# A helical minibinder against an HTH cro/C1-type domain

The starting design was an 87-residue minibinder set against an HTH cro/C1-type domain-containing protein. All structures and binding outcomes here were predicted by computer, not measured.

Target sequence: MELKQAFGAALKQLRSERKLSQEDFSDVSSRTYLSTLERGLKSPTIEKVDELASVLDVHPLTLLVGCYLLQDNPISLDELVSRIRTELPSEMK

Starting design: SNLSAAEYRRILMELGERIADGVETGGLSERELFDLLPDFEDVAAEAQSVESPFIQRFLQEIFGDDEDNDEIFLRKLARVVRKFAGQ

Folding the sequences together gives this model.
């Protein structure tokens, strides 16, 4: 699954699990923009990821992690967290 | 995919021209255009993996920006459809 498609799938899955419709995002996204995101046709900006995550009531990293866990060669959540802890510079931790 | 590049091109242009006609003539309401758009987007999502310079450039021109306004998006879609229909 390509990265844009994985993001769209993660967005749709989180929205569905929270029983939200696309119209619940109307304050932060147009109908066509949200539809194109969920179909994997567009890449969102960092700011858009923040706005979408706020409607979902999750941290924006939850949405992005979901995207990478759905990619073609999935890594486990624990492996991903361990890698991030290793890769972040000491001064950022 | 289940379709050839030529078949995807034909379907994309057929659906796109229907939307462009509605946008340009005002003959379709905004609701009617939004009912047609999902069919176009579903085909476009499938066609993203097709090795066709025509399809890849067509989709890039429609979806390759961060536009987040329905009316501006639909007018761009119509313009791009007409541009590519002349090729």

On the binder's helix 2, Phe34 and Leu37 rested against target Arg31 and Thr32, while Glu41 and Asp42 formed salt bridges with target Arg39. The binder's Ala44, Gln48 and Phe63 gathered around target Leu41.

An acidic binder loop followed helix 3, with Asp65 pairing with target Lys42 and Asp68 with target Lys48. On helix 4, Asp70 hydrogen-bonded to target Ser30 and Thr32, and Phe73 leaned on that same threonine. Each variant was compared with the working design, the best one up to that point.

## Helix 2, helix 1 and the acidic loop

With E41Q/Q48E/D65L, predicted affinity fell sharply. Binder Glu41 and Asp65 had paired with target Arg39 and Lys42, and Gln48 had hydrogen-bonded to the backbone of target Gly40. The variant could not be placed reliably, perhaps because it gave up both charge pairs at once.

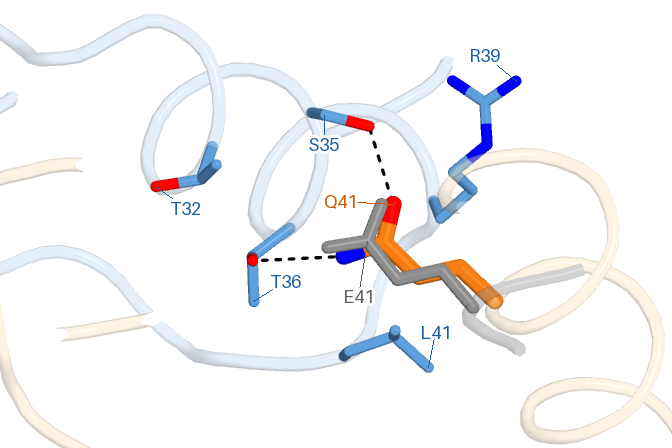
E41Q near target Ser35, Arg39 and Leu41, with the old side chain gray, the new one orange and target residues blue. These views use one predicted model apiece and draw its polar contacts as dashes; the description keeps to bonds found in a majority of the models.

Y8L left predicted binding about the same. Neither tyrosine nor leucine at this helix 1 position made steady contact with the target. Binder Gln48 gained a hydrogen bond to target Lys4, without evident benefit, and the starting design stayed.

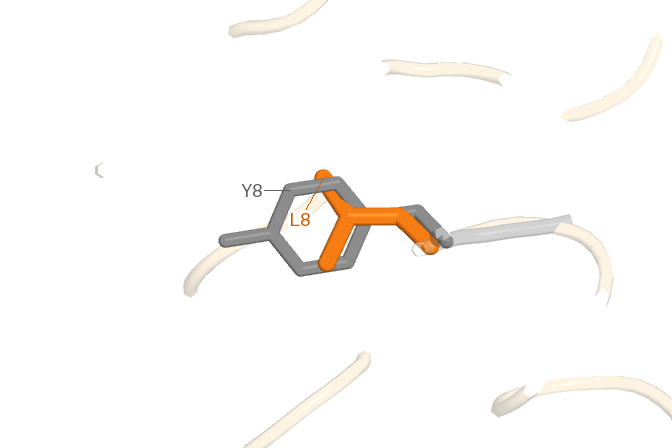
Y8L, with no target residue near enough to draw.

D42M/D66Y/E67R was strongly disfavored by the calculation. Binder Asp42 had paired with target Arg39, Asp66 had touched target Thr45, and Glu67 had grazed target Tyr33 and Lys42. No dependable pose emerged. Removing acids and adding arginine plausibly suited this basic surface poorly.

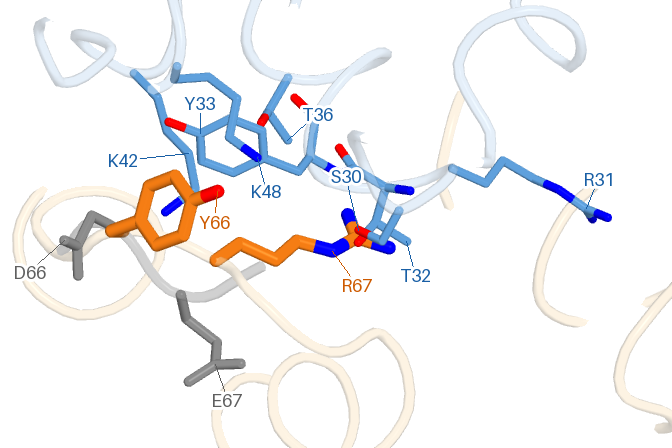
D66Y/E67R laid onto the earlier pose, near target Tyr33, Lys42 and Lys48.

The modelled interaction got weaker with D42V/Q48W/F63V/E67I, and the binding mode became uncertain. Valine could not keep the salt bridge to target Arg39, and at position 63 it was probably too short to cover target Thr36, Leu41 and Lys42 as phenylalanine had.

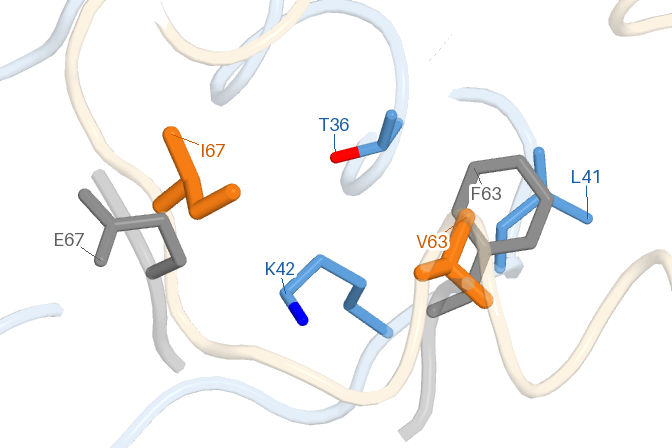
F63V/E67I beside target Thr36, Leu41 and Lys42.

P38A/E41D/E67K/D70L was predicted to diminish binding greatly. Binder Pro38 and Glu67 had been marginal contacts, but Glu41 had reached target Ser35 and Arg39, and Asp70 had hydrogen-bonded to target Ser30 and Thr32. A shorter acid and a nonpolar leucine may have failed in those roles, though no trustworthy pose was available to check.

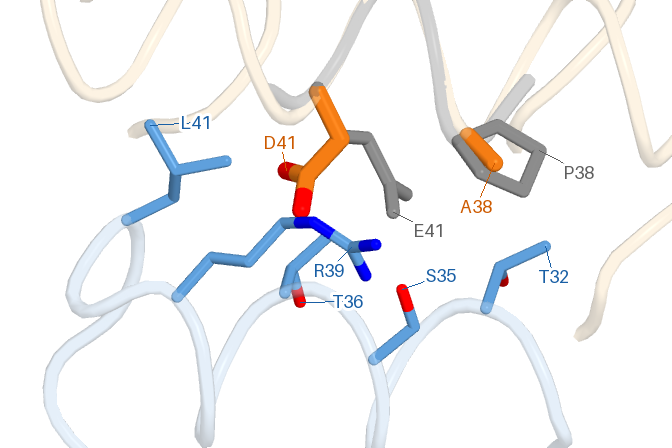
E41D/P38A overlaid on the earlier pose, near target Ser35, Arg39 and Leu41.

## Contacts around target Thr32, Tyr33 and Leu41

Predicted affinity rose with E41F/V50S/D66E, which became the working design. Binder Phe41 gave up glutamate's hydrogen bond and salt bridge but lay across target Thr32, Ser35, Thr36, Arg39 and Leu41. An aromatic ring can cover threonine methyls, leucine and the stem of an arginine, which may have repaid that loss.

Binder Glu66, longer than aspartate, still touched target Thr45 and now also reached target Tyr33, hydrogen-bonding to it. Position 50 stayed clear of the target, and binder Leu37 lost contact with target Thr32. The gain could not be assigned to any one substitution.

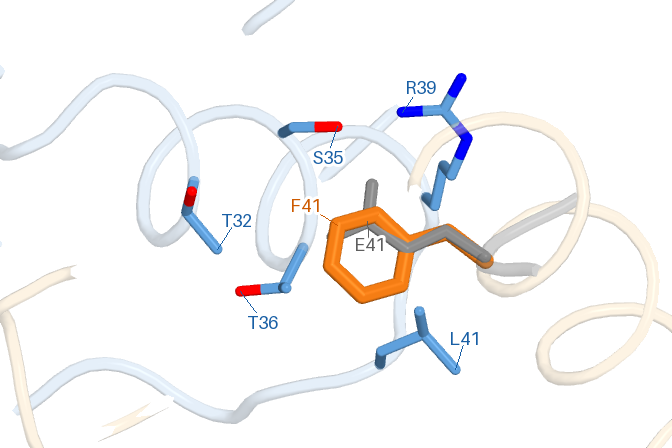
E41F among target Thr32, Ser35, Thr36, Arg39 and Leu41.

I62A/F63G/E66D/N69D made the modelled interaction much weaker, leaving no credible pose. Binder Ile62 and Asn69 had only brushed the target. Likelier causes were the loss of the Phe63 ring to glycine, which also destabilizes helices, and the shortening of Glu66, which had reached target Tyr33.

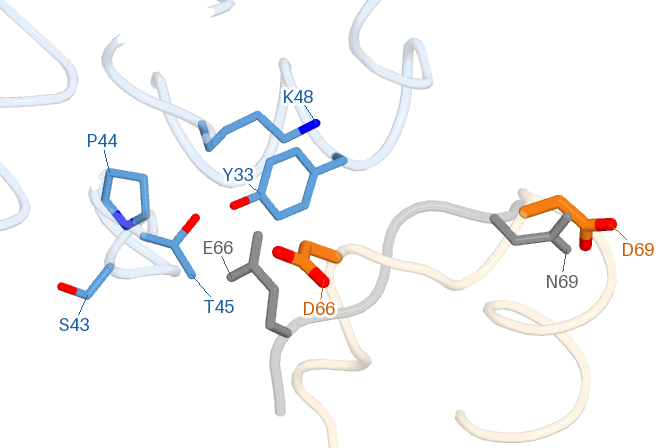
E66D/N69D superimposed on the earlier pose, near target Tyr33, Thr45 and Lys48.

The calculation heavily disfavored F34H/E66Q/E67R/D70E and could not settle the binder's placement. Binder Phe34 had only skimmed target Thr32 in the working design. The loop became less acidic near the target's lysines, and Glu70, although still an acid, may have been too long for aspartate's hydrogen bonds to target Ser30 and Thr32.

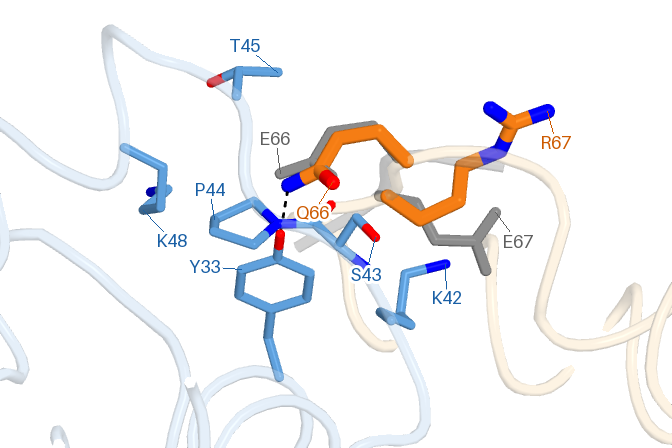
E66Q/E67R near target Tyr33, Lys42 and Thr45.

For F41D/I62T/D68F/F73W, predicted affinity dropped steeply and the pose was unresolved. The variant removed the broad contact of binder Phe41 and enlarged the ring facing target Thr32. It also replaced Asp68, whose hydrogen bonds to target Ser30 and salt bridge to target Lys48 a phenyl group could not reproduce.

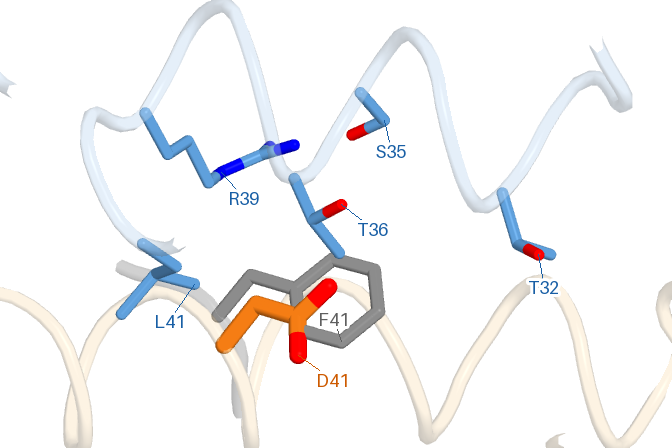
F41D facing target Thr32, Thr36, Arg39 and Leu41.

A44M/Q48R/D70Y/F73T was predicted to reduce binding substantially. Binder Ala44 and Gln48 had bordered target Leu41, while Asp70 and Phe73 had met target Thr32. Disturbing both ends of the interface could explain why no clear arrangement was found.

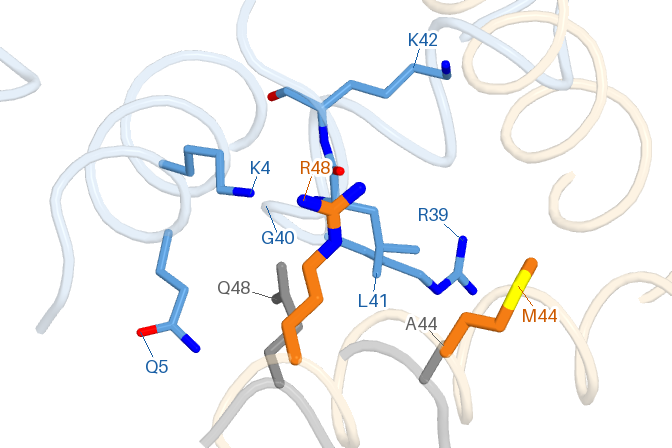
Q48R/A44M laid onto the earlier pose, near target Lys4, Gly40 and Leu41.

The modelled interaction weakened greatly with I62F/N69I/F73L, and the geometry was uncertain. Of the replaced binder residues, only Phe73 had made solid contact, with target Thr32. Leucine may have filled that space poorly, but the contacts did not really explain so large a fall.

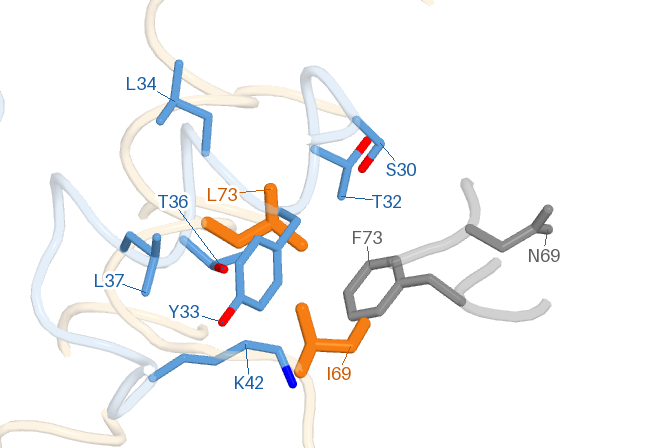
N69I/F73L overlaid on the earlier pose, near target Ser30, Thr32 and Tyr33.

F41Y/A44Y/F63Y came out strongly disfavored in the calculation, without a convincing pose. All three binder positions had touched target Leu41. Adding hydroxyls to both rings and a bulky side chain in place of alanine may have crowded that patch.

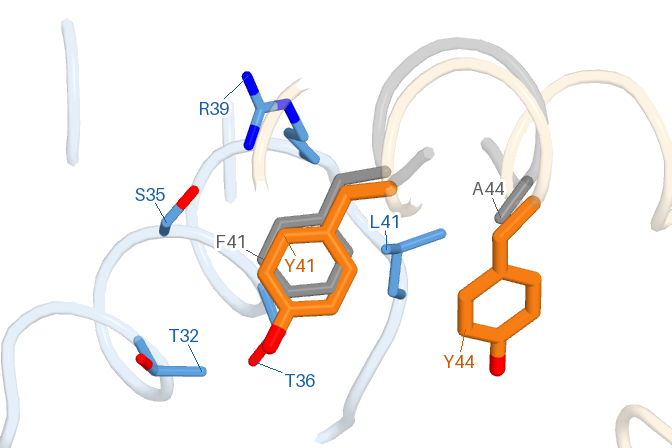
F41Y/A44Y around target Thr36, Arg39 and Leu41.

Predicted binding fell a long way with A44V/D68F/N69Y. Valine added branching beside target Leu41, and the binder again lost the polar links from Asp68 to target Ser30 and Lys48. Either could have contributed, but the model offered no reliable placement.

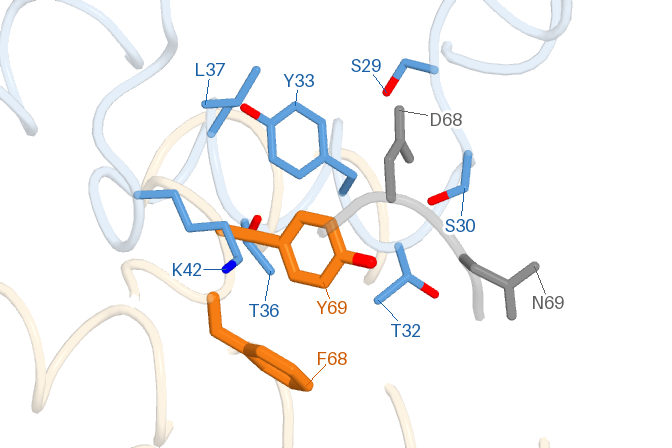
D68F/N69Y superimposed on the earlier pose, near target Ser29, Ser30 and Tyr33.

A44R/F63Y/E67N also lowered predicted affinity sharply and left the pose in doubt. A long cation replaced the small alanine against target Leu41, close to the target's own positive charges. The hydroxyl of binder Tyr63 may also have fitted poorly among target Thr36, Leu41 and Lys42.

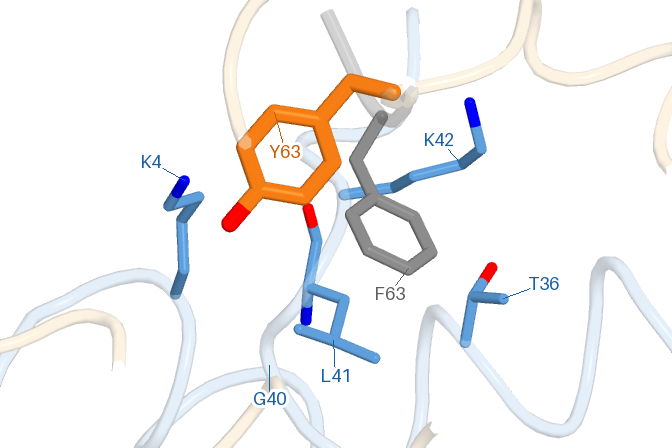
F63Y laid onto the earlier pose, beside target Thr36, Leu41 and Lys42.

## The scaffold and the interface rim

E17L was predicted to boost binding and joined the working design. Neither residue at this helix 1 position touched the target steadily. Elsewhere, binder Glu67 gained a backbone hydrogen bond with target Lys42, while Glu66 let go of target Tyr33. The effect was presumably indirect, perhaps through helix stability or a shift in the loop.

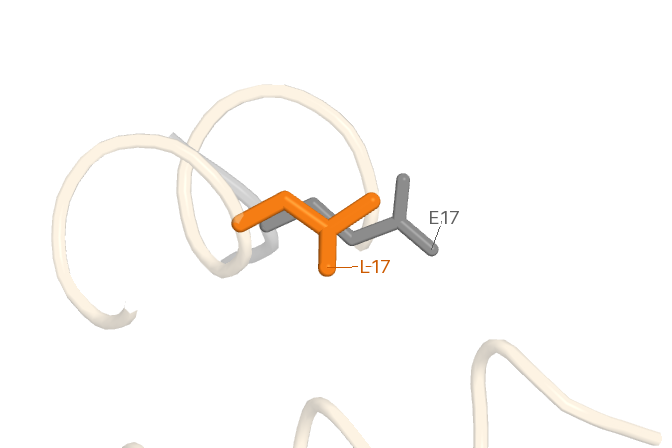
E17L, with no target residue within drawing range.

With A45G/E67D/D68F, the modelled interaction became far weaker and no firm pose remained. Glycine may have loosened helix 2, where binder Ala45 had lightly touched target Arg39 and Leu41. Asp67 could in principle keep a backbone bond to target Lys42, but Phe68 again removed the acid facing target Ser30 and Lys48.

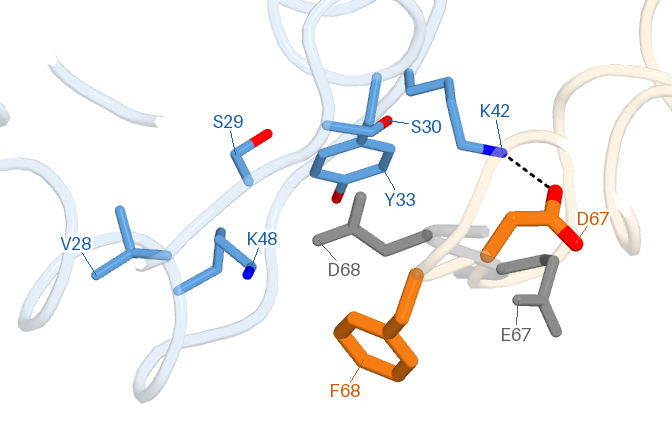
D68F/E67D near target Ser30, Tyr33, Lys42 and Lys48.

The calculation favored S4T/P38N/E51P/V80I, and these substitutions were kept. Binder positions 4, 51 and 80 had no steady target contact before or after. Asn38 grazed target Ser35 and Arg39, where proline had grazed only the arginine. Removing a helical proline might have helped, but the contacts did not account for the gain.

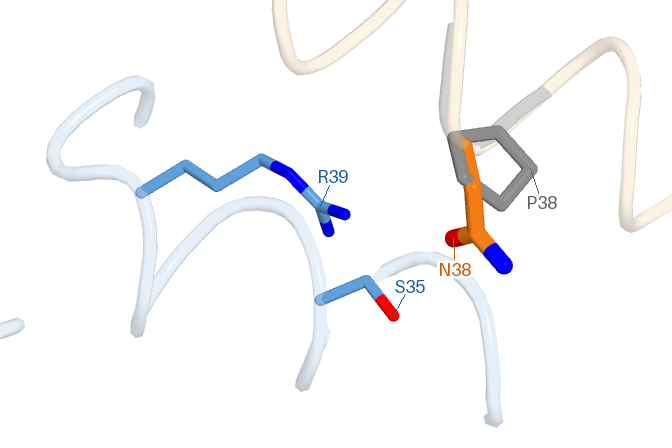
P38N next to target Ser35 and Arg39.

## What the target wants from a binder

The best design carried S4T/E17L/P38N/E41F/V50S/E51P/D66E/V80I. Its predicted binding was far stronger than that of the start, and its interface was modelled with confidence.

Final design: SNLTAAEYRRILMELGLRIADGVETGGLSERELFDLLNDFFDVAAEAQSSPSPFIQRFLQEIFGDEEDNDEIFLRKLARIVRKFAGQ

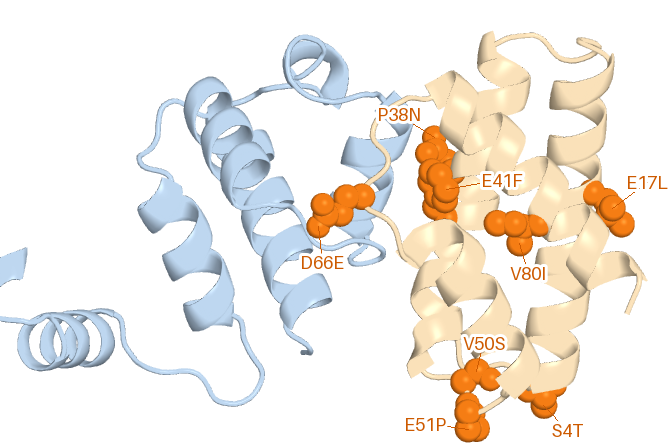
The whole final complex, with the target pale blue, the binder pale orange and side chains that differ from the start as orange spheres.

The predictions favored a nonpolar patch around target Thr36 and Leu41, covered by binder Phe41 and Phe63. Small alanines at binder positions 44 and 45 sat alongside, with Gln48 bonding to the backbone of target Gly40. Binder Phe34 and Phe73 added aromatic contact with target Thr32.

Around that patch, the favored designs kept short acids: Asp42 for target Arg39, Asp65 for target Lys42, Asp68 for target Ser30 and Lys48, and Asp70 for target Ser30 and Thr32. Binder Lys76 remained near the like-charged target Lys42 and was never tested. Positions away from the interface also deserved attention, as E17L showed.

The calculations argued against variants that enlarged binder Ala44, replaced Phe63 or Phe73, put cations at position 67, or gave up those aspartates. All such substitutions were made in combination, so these cautions are inferences about each position.